Q: How does a nanobody hold a largely helical surface where greasy side chains lie among polar and charged ones? The target is glycine cleavage system protein H from Streptomyces albidus.

Target: MAIVPGDRKYTQEHQWIQLANDEATIGMTDFAQTVLGHIVHVELPSTGTSFKAGVPIGSIESHSKVIEFYMPVAGTVTSINEELWERPVKLNVDCYGTGWLIKARVSHLGNLLSAPAYKEYLNDELLKWM

Starting nanobody: QVQLQESGGGLVQAGGSLRLSCAASGTISNILVMGWYRQAPGKERELVAGIAVFGLAVYADSVKSRFTISRDNAKNTVYLQMNSLKPEDTAVYYCAAKRVDEPERRYWGQGTQVTVSS

Here is the predicted structure of the unmutated complex.
């Protein structure tokens, strides 16, 4: 099982970003969905909306808590994953695939973590949990 | 409640191998990490290895190249493969687990003795 796929970038807020040309697909990492547990609801932003990096753009609710998720890089939302409205558990079962959150048009990526750097960050976080 | 049952301890010659098992039962759907601690007589209990439910593993420096932790999701069991054992690995080995909703609580097994003779 790939815990941290090598074909995308990451944030310390446990989101992944996969860029193709100038369109980014954004989702949550396997670590994040594991910590949240069973996901029951997702609030997604409106398409066509522009956000600065670091701005909260939606929320994810599990049985135990609600978290916000953030725009990882500045951009304009081009698509949202509407399947999550009826089947939010896709975030749990396929977070790197069909469980994506949004797509956005972006101009540059800023400071994002490589897969090895995110894995190192995760190792530090796991040790704190132990 | 989480119950942890260790097995696989014993007596082994230096340079030998052992494989410890820890089976989890009870309310286990939200276990985030499982792992192994060890405690030698007169010493503090120390982390040996841990593994997250998603497969990411960490190790103490003293065992990093010799021990391997793994998990079997279908059996809710973690394993510690201990190779190239040394007398200083002699200790009681305890399985531990933490649930995502109880960040300050660690669940413990009863321990299994590992003795490495020279």
């Amino acid at each position: 099982m790939a815990i941290v796929p090598g074909d995308r970038k990451y944030t310390q807020e446990h989101q992944w970003i996969q860029l193709a040309n100038d369109e980014a697909t954004i989702g949550m990492t396997d670590f994040a969905q594991t910590v949240l547990g069973h996901i029951v609801h997702v609030e997604l932003p409106s398409t066509g909306t522009s956000f600065k990096a670091g701005v909260p753009i939606g929320s994810i609710e599990s049985h135990s808590k609600v978290i916000e998720f953030y725009m990882p890089v500045a951009g304009t939302v081009t698509s949202i994953n509407e399947e999550l409205w009826e089947r939010p558990v896709k975030l749990n079962v396929d977070c790197y695939g069909t469980g994506w959150l949004i797509k956005a048009r972006v101009s540059h990526l800023g400071n994002l973590l490589s897969a090895p750097a995110y894995k190192e960050y995760l190792n530090d976080e796991l040790l704190k949990w132990m | 409640q989480v119950q942890l049952q260790e097995s696989g301890g014993g007596l082994v010659q230096a340079g030998g191998s052992l494989r410890l098992s820890c089976a989890a039962s009870g309310t286990i759907s939200n276990i985030l990490v499982m792992g192994w601690y060890r405690q030698a007589p007169g010493k503090e209990r120390e982390l040996v290895a841990g593994i997250a439910v998603f497969g990411l593993a960490v190790y103490a420096d003293s065992v990093k190249s010799r021990f391997t932790i793994s998990r079997d999701n279908a059996k809710n069991t973690v394993y510690l493969q201990m190779n190239s054992l040394k007398p200083e690995d002699t200790a009681v080995y305890y399985c531990a687990a933490k649930r995502v909703d109880e960040p300050e609580r660690r669940y413990w097994g009863q321990g299994t003795q590992v003795t490495v003779s020279s």

A: It has to cover the greasy groups without stranding polar ones away from water. Every structure and binding effect here is inferred by computation, not observed. Numbering runs sequentially along each chain, not by an antibody scheme.

Q: Binder L32 in CDR1 rests against target T34 and W129, while K98 in CDR3 contacts W129 and hydrogen-bonds to its backbone. Does L32T/K98D favour binding or disfavour it?

A: The prediction disfavours it, so the start remains our reference, the best design so far. No reliable pose emerges, but both shorter side chains may lose their reach to target W129.

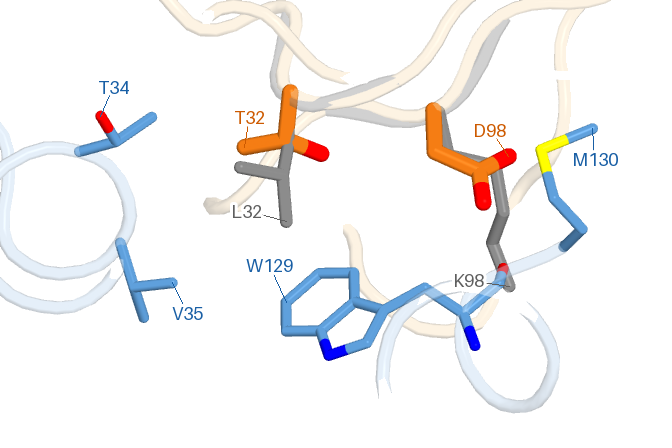
L32T/K98D overlaid on the reference pose near target T34 and W129, with old side chains gray, new ones orange and target residues blue. Here and below, any dashes link polar atoms that lie close in one sampled model; the text goes by what most predictions agree on, which may be fewer bonds.

Q: Binder V58 in CDR2 sits against target N123, L126 and L127. Can you tell me whether changing it along with L32, as L32R/V58I, damages the interface?

A: Yes, predicted binding suffers. The pose is uncertain, and the new charge cannot be separated from the extra bulk.

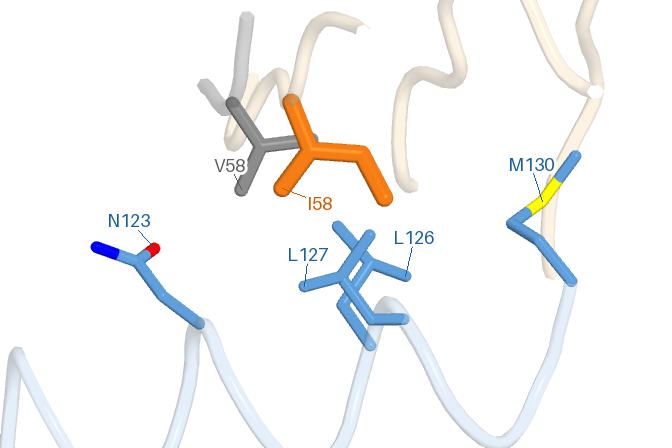
V58I beside target N123, L126 and L127.

Q: In binder CDR2, F54 covers target I3, F31 and T34, and A57 grazes N123 and L126. Would L32K/F54H/A57T strengthen the grip?

A: No, the modelled grip weakens, with no dependable pose. A more polar ring may suit that greasy patch poorly, though any of the substitutions could be responsible.

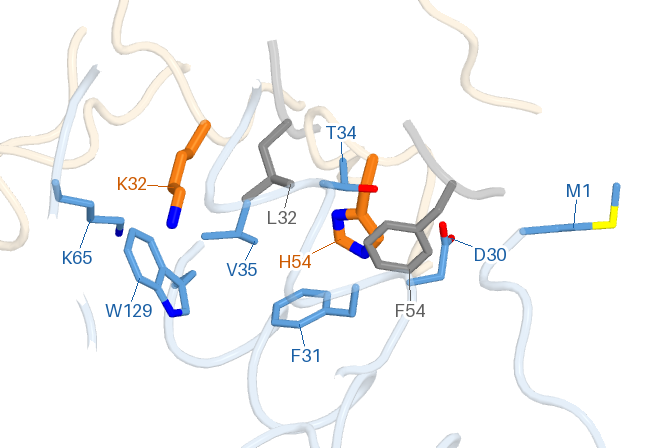
F54H and L32K near target F31, T34 and W129.

Q: Binder G35 skims target M130, and binder L56 meets target I3, L122 and N123. Does L32I/G35R/L56Y show enhanced affinity over the reference?

A: No, predicted affinity is diminished. Crowding by arginine or tyrosine is plausible, but the variant cannot be placed with confidence.

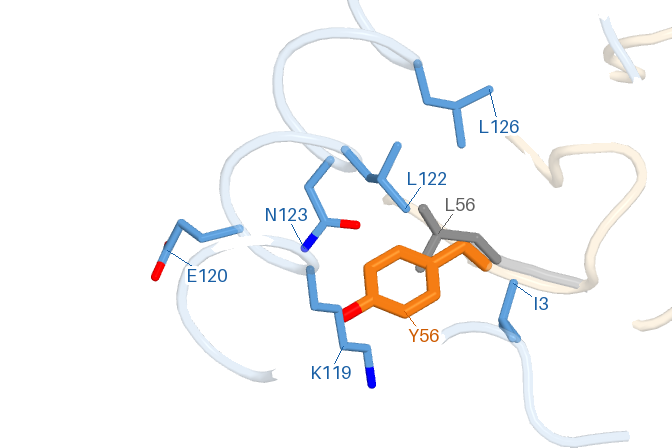
L56Y overlaid on the reference pose near target I3, L122 and N123.

Q: Does M34F/G50S/F54S favour binding? Besides removing the binder's F54 ring, it changes M34, which brushes target M130, and G50, which brushes target L126 and M130.

A: It is predicted to disfavour binding. The new contacts are unresolved, although serine probably cannot cover the patch as phenylalanine does.

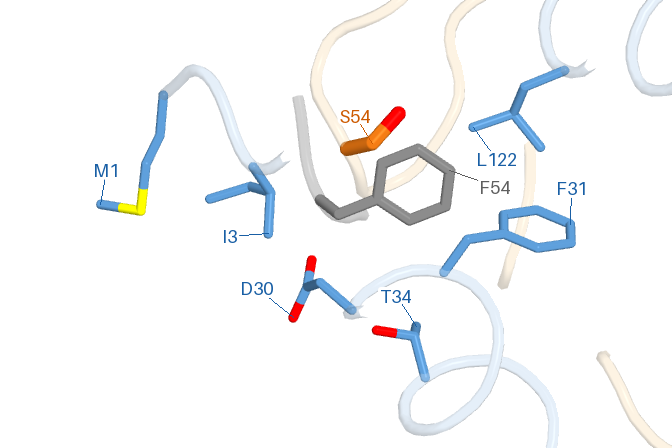
F54S beside target I3, F31 and T34.

Q: Does G35W/A57I, enlarging two binder residues that only graze the target, damage the interface?

A: Yes, binding is expected to suffer. Tryptophan may not fit beside target M130, but there is no trustworthy pose to confirm that.

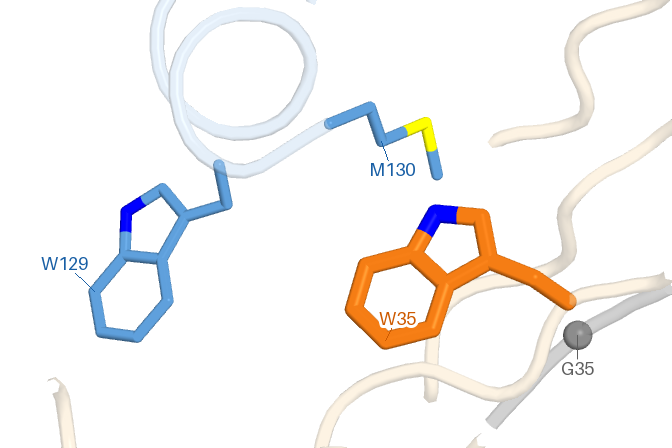
G35W near target W129 and M130.

Q: Would L32P/V53N/E102D strengthen the grip? Binder L32 lies on target T34 and W129, V53 just reaches T34, and E102 has no lasting contact.

A: Yes, predicted binding strengthens, and this becomes the reference. Binder P32 keeps the contact with target W129, and N53 hydrogen-bonds to target T34. Binder V33, L56 and V100 gain packing against target W129, L126 and L36, respectively, while D102 remains unengaged. Giving the threonine a polar partner may help, but no substitution is tested alone.

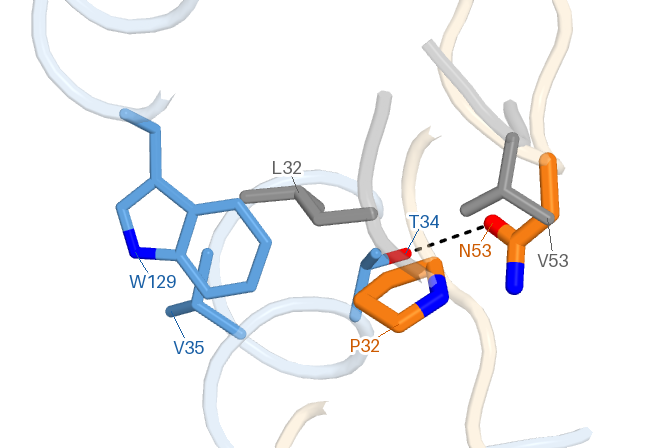
L32P and V53N beside target T34, V35 and W129.

Q: In binder CDR3, R99 has no steady partner, and R106 hydrogen-bonds to the backbone of target M130. Does R99D/R106Y enhance affinity over the new reference?

A: Yes, computed affinity is enhanced, and both substitutions carry forward. Y106 retains that bond, yet binder V33, Y37 and V100 lose packing against target L126, M130 and V35, respectively. The contacts do not explain the gain; the lower positive charge might contribute.

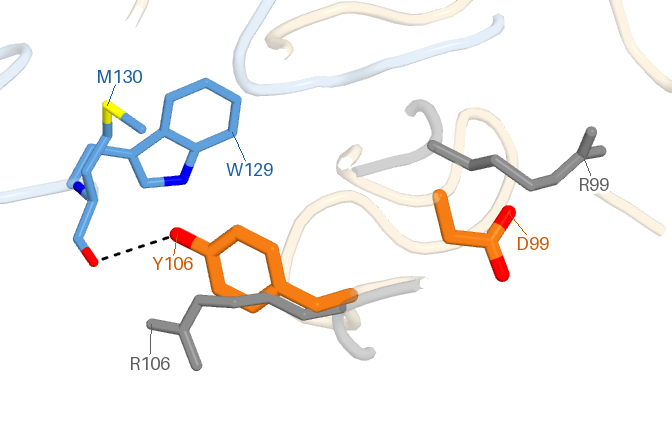
R106Y and R99D with target W129 and M130, the old binder overlaid on the new pose.

Q: Binder I28 in CDR1 makes no persistent target contact. Does I28T favour binding or disfavour it?

A: The prediction favours it, and it joins the reference. T28 also stays off the target, but binder V100 gains a backbone-to-backbone hydrogen bond with target H38, and binder D101 settles against target H63. That suggests an indirect effect on how the loops sit.

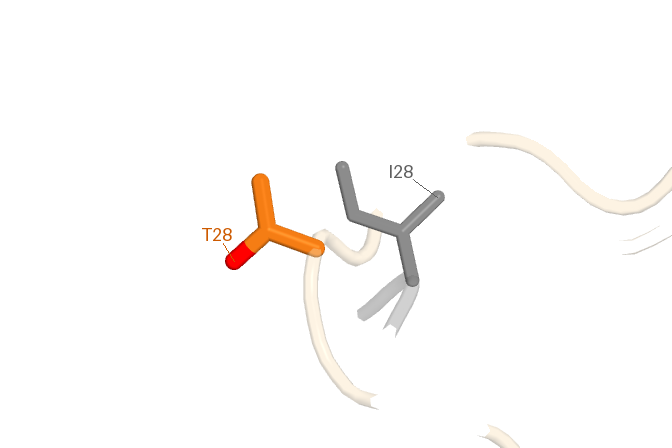
I28T, with no target residue near enough to draw.

Q: Binder P32 now only grazes target T34, Y106 skims target W129 and M130, and I31 has no stable contact. Does I31Y/P32L/Y106R damage the interface?

A: Yes, predicted binding suffers badly, and no reliable pose remains. Two substitutions restore starting residues, so earlier gains may be undone, but the new tyrosine could also be responsible.

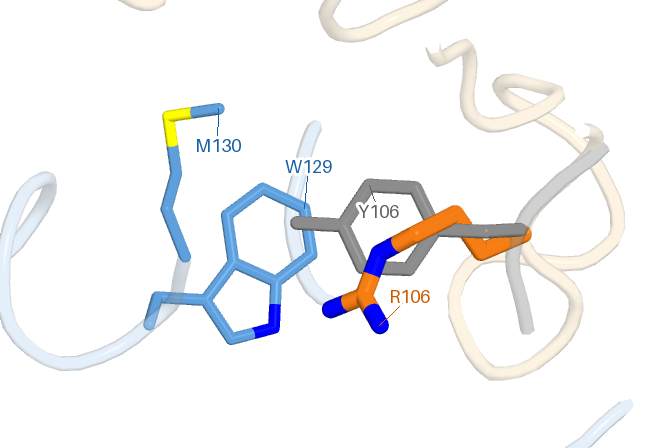
Y106R overlaid on the reference pose near target W129 and M130.

Q: Would F54S/V58L/K98D tighten the grip? Binder F54 now covers target I3, D30, F31 and T34, V58 still meets target N123, L126 and L127, and K98 leans on target W129.

A: No, the modelled grip is far weaker. The pose is unresolved, but disturbing three packing sites together probably costs too much.

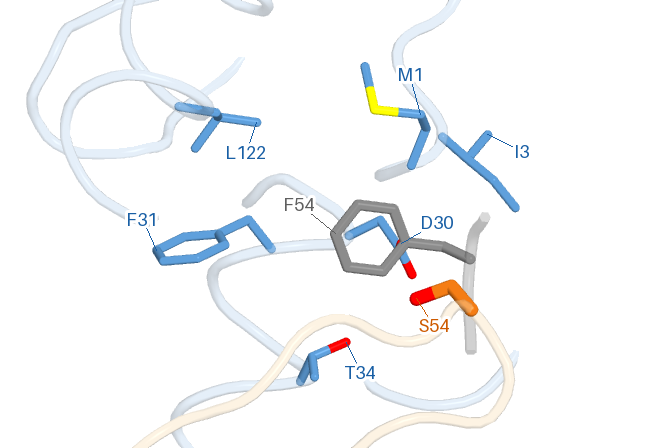
F54S near target I3, D30, F31 and T34.

Q: Does V58S/Y106F, replacing that same binder valine and the lightly touching tyrosine, enhance affinity over the reference?

A: No, predicted affinity is diminished. Binder S58 hydrogen-bonds to the backbone of target N123 and still touches L126 and L127. Binder F106, V33 and L47 pack against target M130, L126 and L127, respectively. However, the CDR3 contacts with target H38 and H63 disappear, which may outweigh the additions.

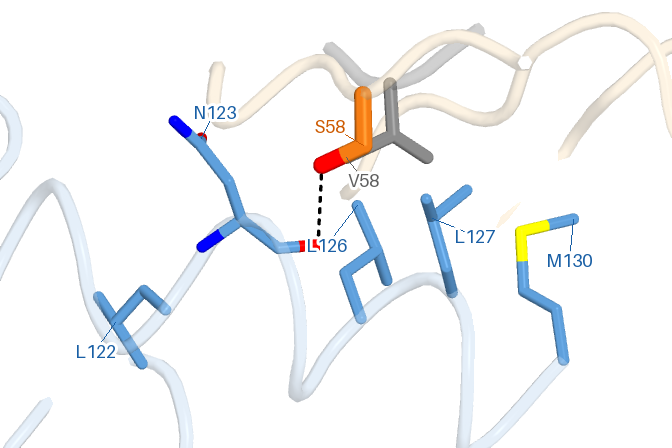
V58S beside target N123, L126 and L127.

Q: Does V58E alone, at that spot against the target helix, favour binding or disfavour it?

A: The prediction strongly disfavours it and offers no convincing pose. A carboxylate beside target L126 and L127 would probably lose water without gaining a compensating partner.

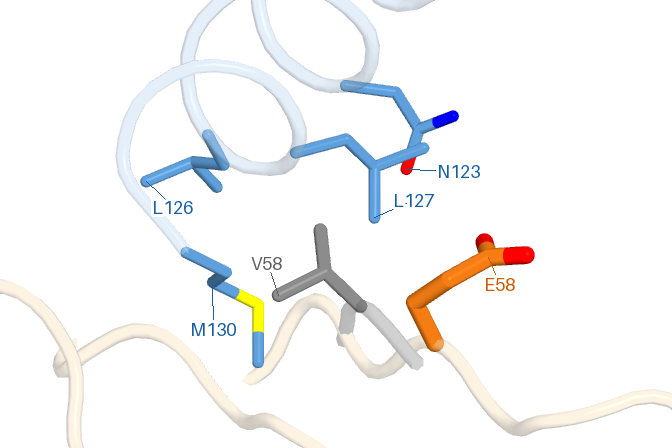
V58E near target N123, L126 and L127.

Q: Binder V33 lies against target W129 and M130, and F54 on the patch around target F31. Can you tell me whether V33I/F54W damages the interface?

A: Yes, predicted binding suffers greatly. Binder I33 keeps both partners, and W54 keeps target I3, F31 and T34 but not D30. Binder P32 and L56 regain target T34 and N123. In CDR3, the backbone bond to target H38 passes from V100 to D101, D101 leaves target H63, and E104 loses its hydrogen bond to target W129. The added bulk may shift how the binder sits.

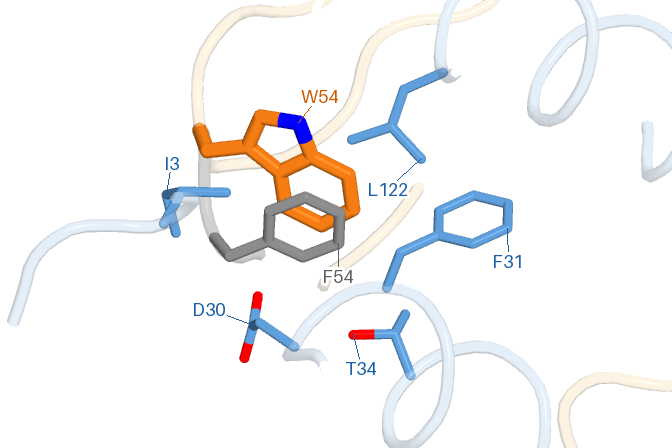
F54W beside target I3, F31 and T34.

Q: Binder L56 contacts target L122 and L126, and P103 in CDR3 nestles against target V35, L36, G37 and W129. Would changing both along with F54, as F54V/L56Y/P103L, strengthen the grip?

A: No, the computed grip is much weaker, with no settled pose. Losing the aromatic ring, crowding the helix or loosening CDR3 could each contribute.

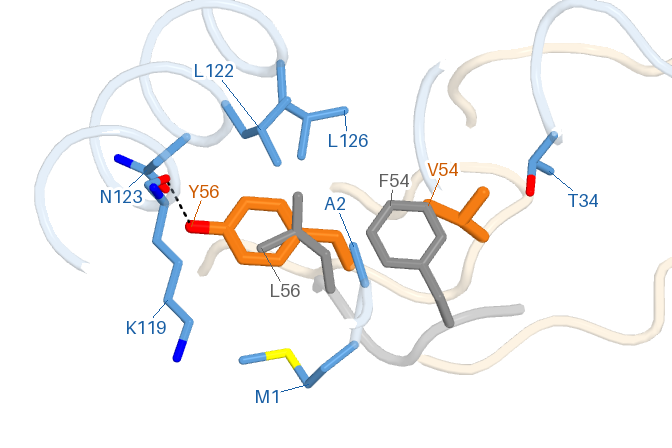
L56Y and F54V near target T34, L122 and L126.

Q: Which design comes out best overall?

A: The one carrying I28T/L32P/V53N/R99D/E102D/R106Y. It is predicted to bind far better than the start, with a confidently modelled interface.

Final nanobody: QVQLQESGGGLVQAGGSLRLSCAASGTTSNIPVMGWYRQAPGKERELVAGIANFGLAVYADSVKSRFTISRDNAKNTVYLQMNSLKPEDTAVYYCAAKDVDDPERYYWGQGTQVTVSS

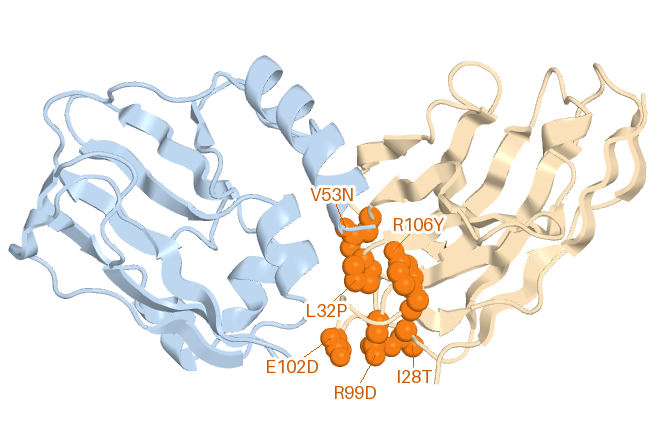
The final complex, with the target pale blue, the binder pale orange and side chains that differ from the start as orange spheres.

Q: What does this target want from a binder?

A: The predictions favour closely fitted hydrophobic side chains in CDR2: phenylalanine at 54 against target I3 and F31, leucine at 56 against L122 and L126, and valine at 58 against L126 and L127. Binder V33, L47 and K98 surround target W129 and M130, while framework Y37 hydrogen-bonds to the M130 backbone.

In CDR3, they favour a compact P103 against target V35 to G37 and W129, the V100 backbone paired with target H38, and D101 against target H63. An acidic E104 forms a salt bridge with target K65 and a hydrogen bond to W129. Residues off the interface matter too, since I28T improves predicted binding on its own.

The clearest thing to avoid is glutamate at binder position 58. Replacing F54, enlarging G35 or L56, and making K98 acidic also accompany poorer predictions, though always alongside other substitutions.